# Mutating a minibinder against the UPF0147 protein ENO35_04000

Our target was the archaeal UPF0147 protein ENO35_04000.

Target sequence: MSKAEEELRAVIEVFDDLIGDQSIPRNLRKVITETKEKLMSKKDSLDLRIASAIFALEDLVNDPSLPIHARSSIFTIIGKLESISSSLS

Starting binder: PSEEEVEEVKEEIEEILDTLFELAEKLEELAPNVSPSDRKRVEMLVIYVESFDSDFYNVPLSYKQLEDLKIAISALKRFMERFLAKLEQ

Modelled complex:
């Protein structure tokens, strides 16, 4: 397993924690779930999947119904994804 | 982790937080002249900066939590820098 794949697995664990967080409104948990699914899909290259995920997550953090504690996790995901994307170049 | 490693991470976080507050001030200066949706985004970003600052200074964080905080606020910093650049156009 490559370093990028190990780092991506760590990111997926954070996604799973958020998806299980009942304090997050259902519609936002659906967005998080769809983002995770697209990130894990093998339909596109990893760099494109990461860019799409970051875009979706950045849109999500602007939603006022997102609990403040969830935004820290989401920015952590974004930061880790940016690190993985940088290592692919 | 050594006491020196913990202190180094804390110093890095403090520097990033200082930058986040500077970015927040610049965004707030532009807010009266931008769209209502962009103004709302400025308000949310300021809240995120204040919440991360409070987490750092008011919550006893483990070394792992400090590293995650640094990742999250670094991602927030890059997001705010891109947004500021957009608004200044």
């Amino acid at each position: 397993m490559s370093k990028a794949e190990e780092e991506l697995r760590a990111v997926i664990e954070v996604f799973d924690d958020l998806i299980g967080d009942q304090s997050i409104p259902r519609n936002l948990r659906k967005v998080i779930t769809e983002t995770k699914e697209k990130l894990m899909s093998k339909k596109d290259s990893l760099d494109l999947r990461i860019a799409s995920a970051i875009f979706a997550l950045e849109d999500l953090v602007n939603d006022p119904s997102l609990p403040i504690h969830a935004r820290s996790s989401i920015f952590t995901i974004i930061g880790k994804l940016e690190s993985i994307s940088s290592s692919l170049s | 982790p050594s006491e020196e490693e913990v202190e180094e991470v804390k110093e890095e976080i403090e520097e990033i937080l200082d930058t986040l507050f500077e970015l927040a001030e610049k965004l707030e200066e532009l807010a009266p002249n931008v769209s209502p949706s962009d103004r709302k985004r400025v308000e949310m970003l300021v809240i995120y900066v204040e919440s991360f600052d409070s987490d750092f200074y008011n919550v006893p964080l483990s070394y792992k939590q400090l590293e995650d905080l640094k990742i999250a606020i670094s991602a927030l910093k890059r997001f705010m820098e891109r947004f500021l650049a957009k608004l200044e156009q």

Every structure and outcome here was computed, and none was confirmed by experiment.

## Round 1: I47→W and A75→G

We began with binder I47, in helix 2, which grazed target I68, and binder A75, in helix 3, which rested against target F75 and I78. With both mutations, predicted binding was far looser than for the starting design, our first reference. No reliable pose emerged. Tryptophan may have been too bulky, or glycine may have cost packing and helix stability.

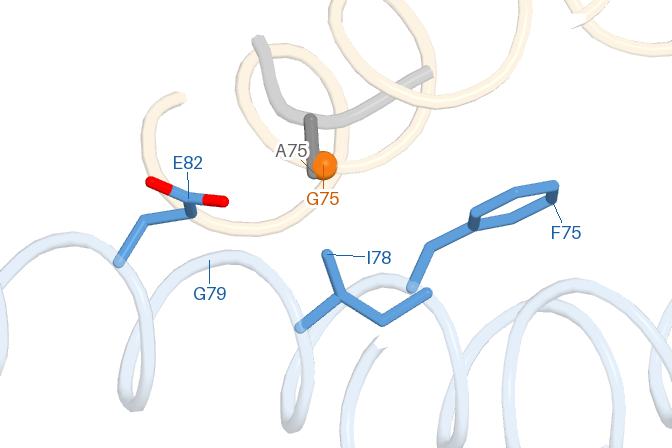
A75→G beside target F75, I78, G79 and E82, with the old side chain gray, the new one orange and target residues blue. Dashes in these pictures mark polar contacts in a single prediction; a bond that most other predictions lack is treated as absent in the text.

## Round 2: I47→E and D68→N

Binder I47 again started out brushing target I68, while binder D68, in helix 3, lay against target T76 and formed a salt bridge with target K80. Under these mutations, predicted binding was better, and the pair became the reference.

Binder E47 still brushed target I68, and binder N68 kept target T76 but lost the salt bridge. That bridge was apparently dispensable, and glutamate may suit a peripheral site, though neither mutation can take the credit alone.

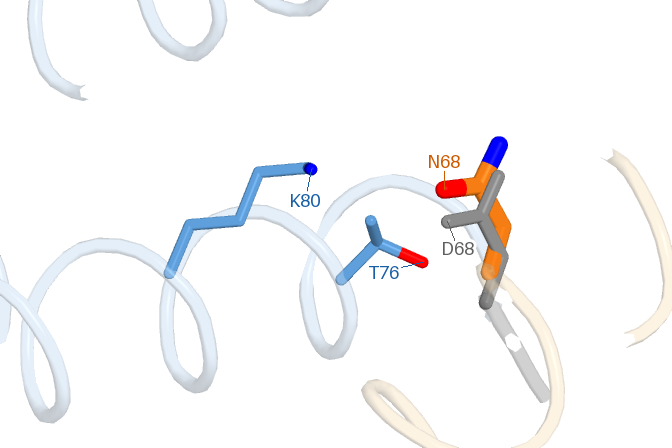
D68→N beside target T76 and K80.

## Round 3: Y48→F and A75→L

Binder Y48, in helix 2, hydrogen-bonded to the backbone of target V61 and leaned on target R71 and F75. Binder A75 met target F75 and I78. The variant came out as likely far looser than the reference, with no dependable pose. Phenylalanine lacks tyrosine's hydrogen-bonding hydroxyl, and leucine needs more room than alanine, so either could have been responsible.

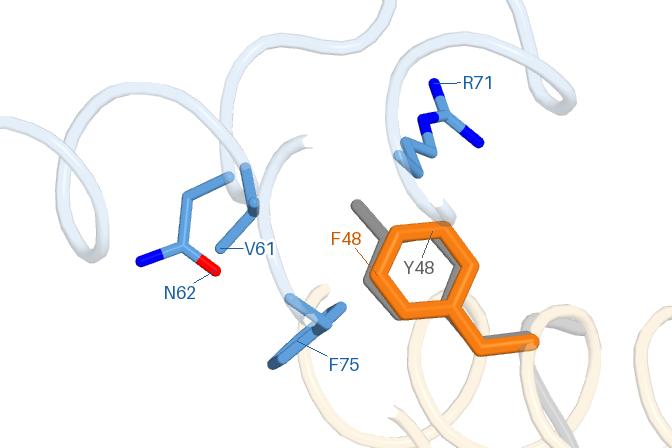
Y48→F, overlaid on the earlier pose, with target V61, N62, R71 and F75.

## Round 4: F52→T

Next came binder F52, in helix 2, whose ring lay against target S72 and F75. Threonine, placed here, yielded a looser predicted binder, with an uncertain placement on the target. A short, polar side chain probably could not replace the ring's broad nonpolar surface.

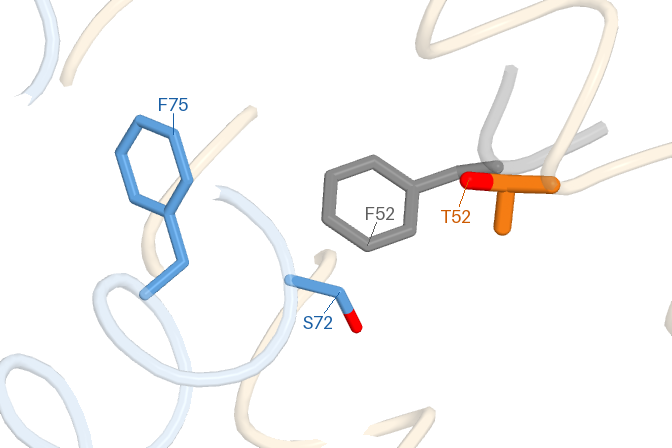
F52→T beside target S72 and F75.

## Round 5: I71→M and R78→T

Both positions sat in helix 3. Binder I71 nestled against target T76, G79 and K80, and binder R78 formed a salt bridge with target E82. In silico, affinity declined sharply relative to the reference, and no convincing pose remained. Flexible methionine may have fitted less snugly, while threonine has neither arginine's reach nor its charge.

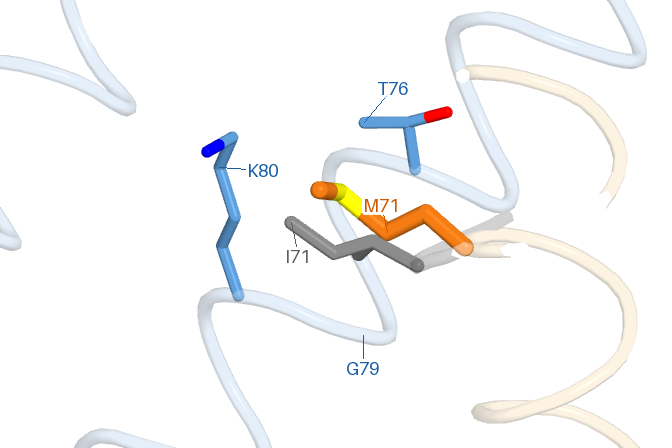
I71→M beside target T76, G79 and K80.

## Round 6: Y48→F and R82→Y

Binder Y48 held the backbone of target V61 and touched target R71 and F75, while binder R82, in helix 3, paired with target E58. The binder with both mutations was a much weaker predicted hit, again without a trustworthy pose. As in round 3, suspicion fell on the missing hydroxyl at binder position 48, but both times another mutation came with it.

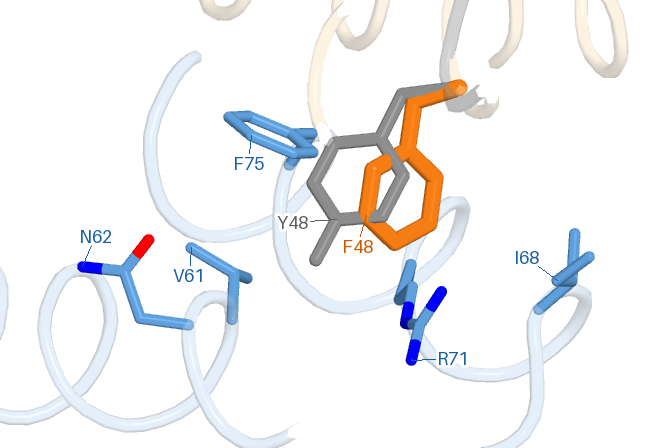
Y48→F, overlaid on the earlier pose, with target V61, N62, I68, R71 and F75.

## Round 7: A75→I and F79→G

Binder A75 faced target F75 and I78, and one turn along, binder F79 covered target E58 and F75. This pair gave a far looser predicted binder than the reference, and its pose was unresolved. Isoleucine may have crowded a tight spot, while glycine removed an entire ring and could have destabilized the helix.

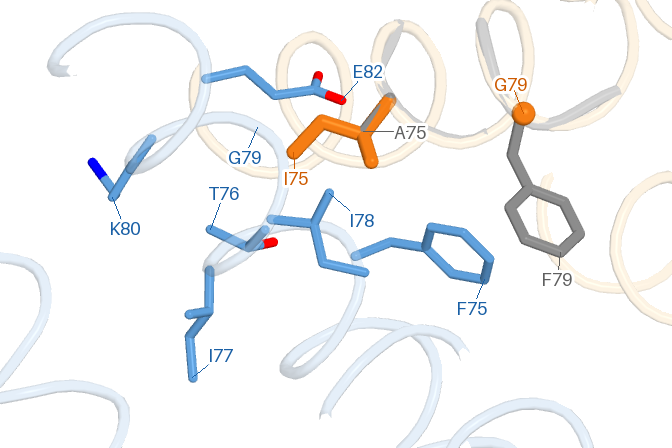
A75→I and F79→G, overlaid on the earlier pose, with target residues including F75, I78 and G79.

## Round 8: L76→R

Binder L76, in helix 3, was another neighbor of target F75. Under this mutation, modelled binding was far worse, and no credible complex formed. The likely reason is that arginine brought a charge into a nonpolar cluster, where shedding its water would be costly.

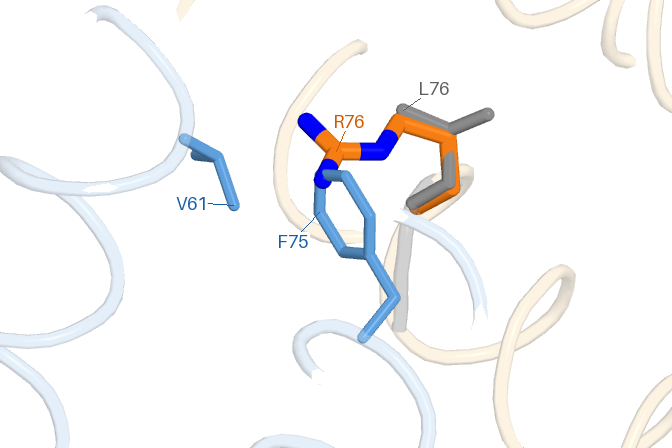
L76→R, overlaid on the earlier pose, with target V61 and F75.

## Round 9: R41→K and M44→L

Back in helix 2, binder R41 touched target N62, and binder M44 touched target N62 and the loop residue P64. The variant came out as likely tighter, and it became the reference.

Both new side chains kept those partners. In addition, binder K40 now met target P64, and the backbone of binder S51 hydrogen-bonded to target R71. Perhaps the helix settled closer, although we could not tell which mutation mattered.

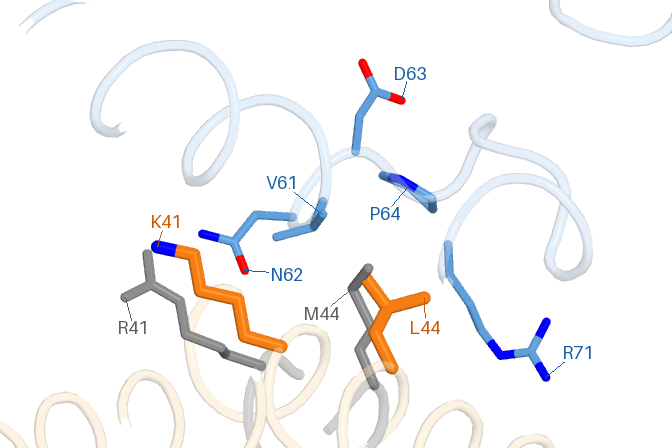
R41→K and M44→L near target N62, P64 and R71.

## Round 10: I71→A

Binder I71 filled the space over target T76, G79 and K80. Alanine, applied to this position, yielded a far looser predicted binder.

It only skimmed those residues and target F75. Elsewhere, binder K40 lost target P64, L44 lost target N62, and S51 lost its backbone bond to target R71. New polar links, from binder E47 and Y48 to target R71 and from binder N68 to target K80, did not compensate. Target G79 has no side chain, so isoleucine probably filled a hollow that alanine could not.

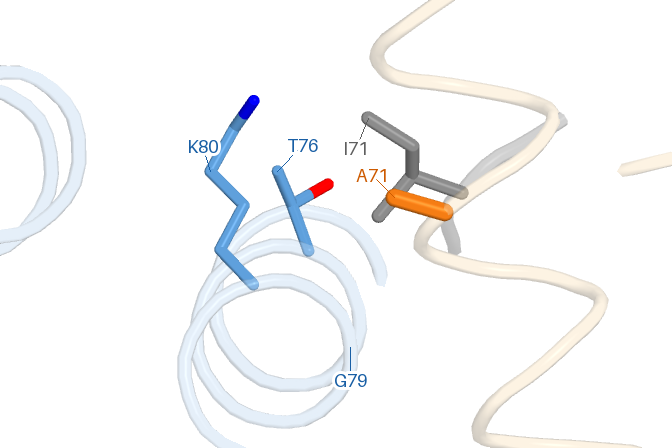
I71→A beside target T76, G79 and K80.

## Round 11: L76→V and F79→Q

Binder L76 and F79 both pressed on target F75, and the latter also reached target E58. Computed affinity fell far below the reference, leaving no reliable pose. Valine is shorter than leucine and glutamine is polar, so together they plausibly thinned the nonpolar cover around the target's ring.

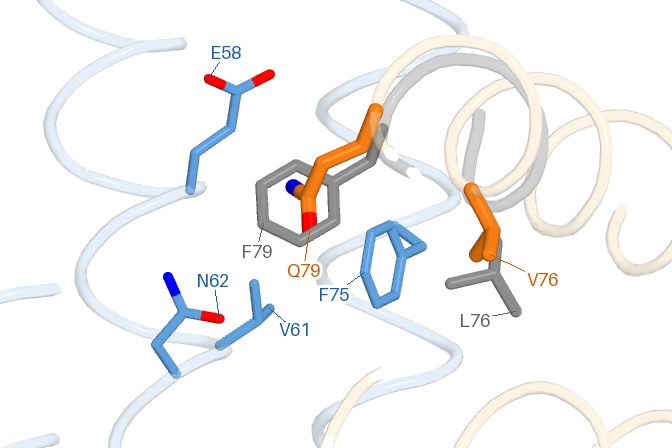
L76→V and F79→Q near target E58, V61, N62 and F75.

## Round 12: D55→H and R82→Q

Binder D55, in helix 2, formed a salt bridge with target R71, and binder R82 did so with target E58 and E82. The resulting binder was a much weaker predicted hit, with no settled pose. Lost charge pairing on either helix could explain this, as could the bulk of histidine.

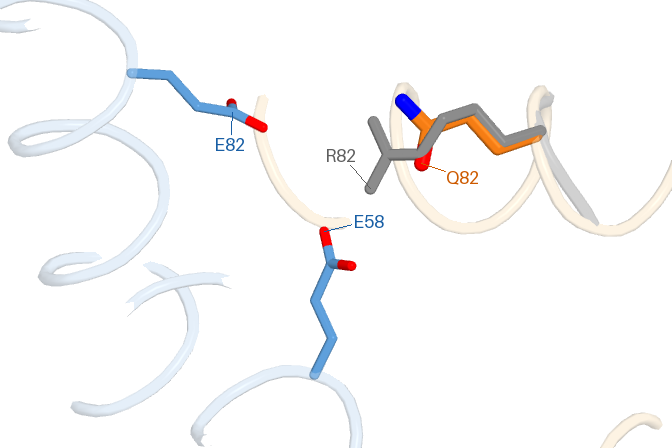
R82→Q, overlaid on the earlier pose, with target E58 and E82.

## Round 13: S51→A

Binder S51, in helix 2, lay against target R71 and hydrogen-bonded to it through both backbone and side chain. With alanine, the binder was predicted to be far tighter, and it became the reference.

The side-chain bond disappeared, but the backbone bond and packing stayed, and binder Y48 gained contact with target I68. Alanine favors helices and carries no hydroxyl to strip of water, which may have outweighed the lost bond.

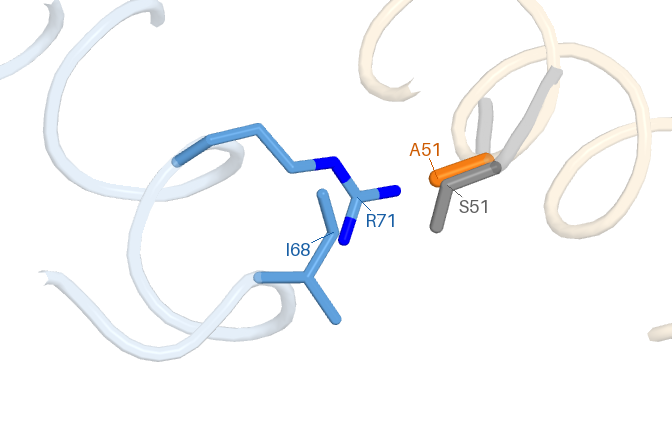
S51→A beside target I68 and R71.

## Round 14: N68→Y and I71→Q

Binder N68 rested on target T76, and binder I71 on target T76, G79 and K80. Under these mutations, predicted binding was far worse, and the pose was uncertain. Glutamine put a polar group where nonpolar bulk had seemed useful, though tyrosine may also have crowded the site.

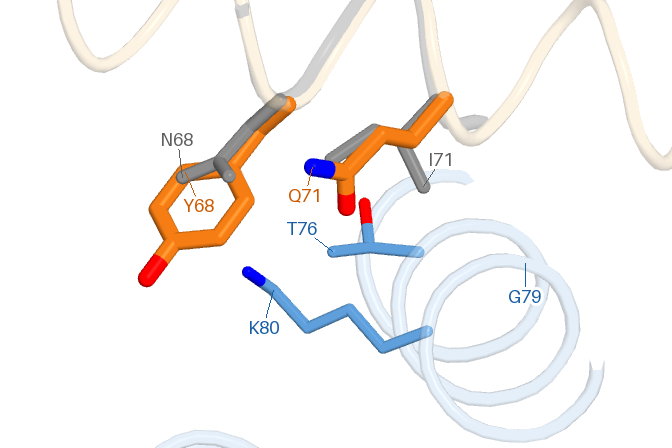
N68→Y and I71→Q, overlaid on the earlier pose, with target T76, G79 and K80.

## Round 15: R82→N

This time binder R82, paired with target E58, changed alone. The variant came out as likely on par with the reference, which we kept. Asparagine made no lasting target contact, so the salt bridge seemed to add little. That shifted suspicion toward Y48→F in round 6 and D55→H in round 12, without clearing tyrosine or glutamine at binder position 82.

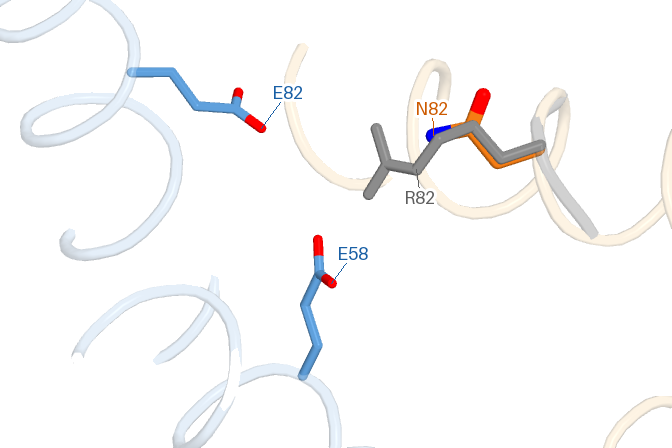
R82→N beside target E58 and E82.

## Round 16: L44→I

Binder L44 sat against target N62 and P64. Isoleucine yielded a predicted binder about equivalent to the reference, and leucine stayed. The contacts were unchanged, suggesting that this site accepts either shape of medium-sized nonpolar side chain.

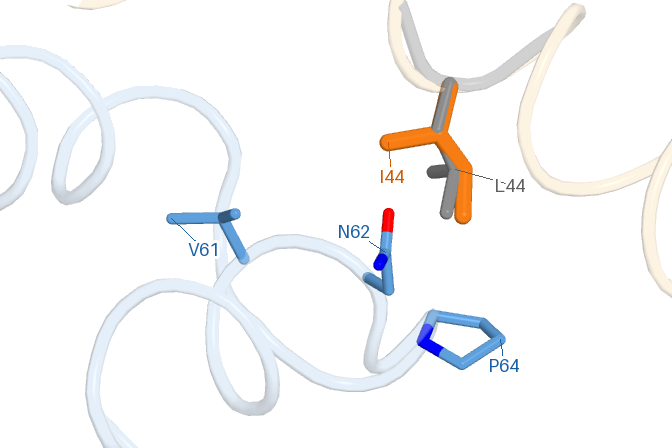
L44→I beside target V61, N62 and P64.

## Round 17: E47→Y and A51→T

Binder E47 grazed target I68, while binder A51 lay against target R71 and bonded to it through the backbone. In silico, affinity dropped steeply, and no dependable pose was found. Branched threonine may have crowded the target's arginine, or tyrosine may have been too large, as tryptophan perhaps was in round 1.

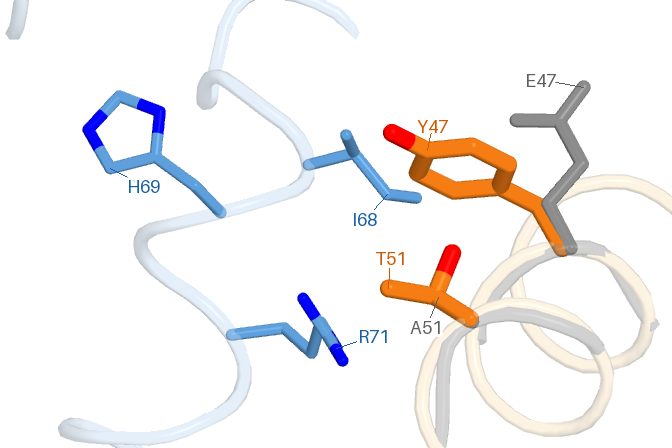
E47→Y and A51→T, overlaid on the earlier pose, with target I68, H69 and R71.

## Round 18: K41→R and A51→L

Binder K41 touched target N62, and binder A51 sat close against target R71. The binder with both mutations was a much weaker predicted hit, without a convincing pose. Arginine had been accommodated at binder position 41 earlier, so crowding by leucine was the likelier cause, though it was never tested alone.

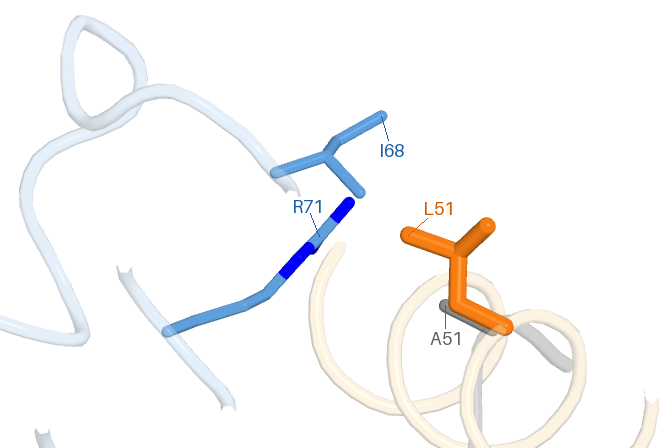
A51→L beside target I68 and R71.

## What this target wants from a binder

The best design came from round 13 and carried R41→K, M44→L, I47→E, S51→A and D68→N. Its modelled interface was well defined, and its predicted binding was far better than at the start.

Final binder: PSEEEVEEVKEEIEEILDTLFELAEKLEELAPNVSPSDRKKVELLVEYVEAFDSDFYNVPLSYKQLENLKIAISALKRFMERFLAKLEQ

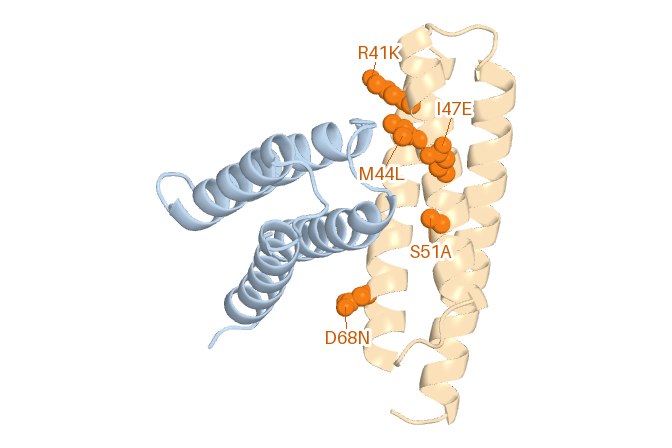
The final complex, with the target pale blue, the binder pale orange and side chains that differ from the start as orange spheres.

The predictions favored a nonpolar cluster around target F75, built from binder Y48, F52, A72, A75, L76 and F79, with binder I71 over target T76, G79 and K80. Single mutations supported a ring at binder position 52, nonpolar bulk at 71 and leucine over arginine at 76. Paired mutations only suggested keeping the hydroxyl of binder Y48 for the target V61 backbone, alanine at 75 and a ring at 79.

Against target R71, the predictions clearly favored alanine over serine at binder position 51. Near target N62 and P64, leucine or isoleucine served at binder position 44. The salt bridges from binder D55 to target R71 and from binder R78 to target E82 were never tested alone, while those from binder positions 68 and 82 appeared dispensable.

Above all, the predictions argued against shrinking the central nonpolar side chains or putting charge among them, and, more tentatively, against adding bulk at binder positions 47, 51 and 75.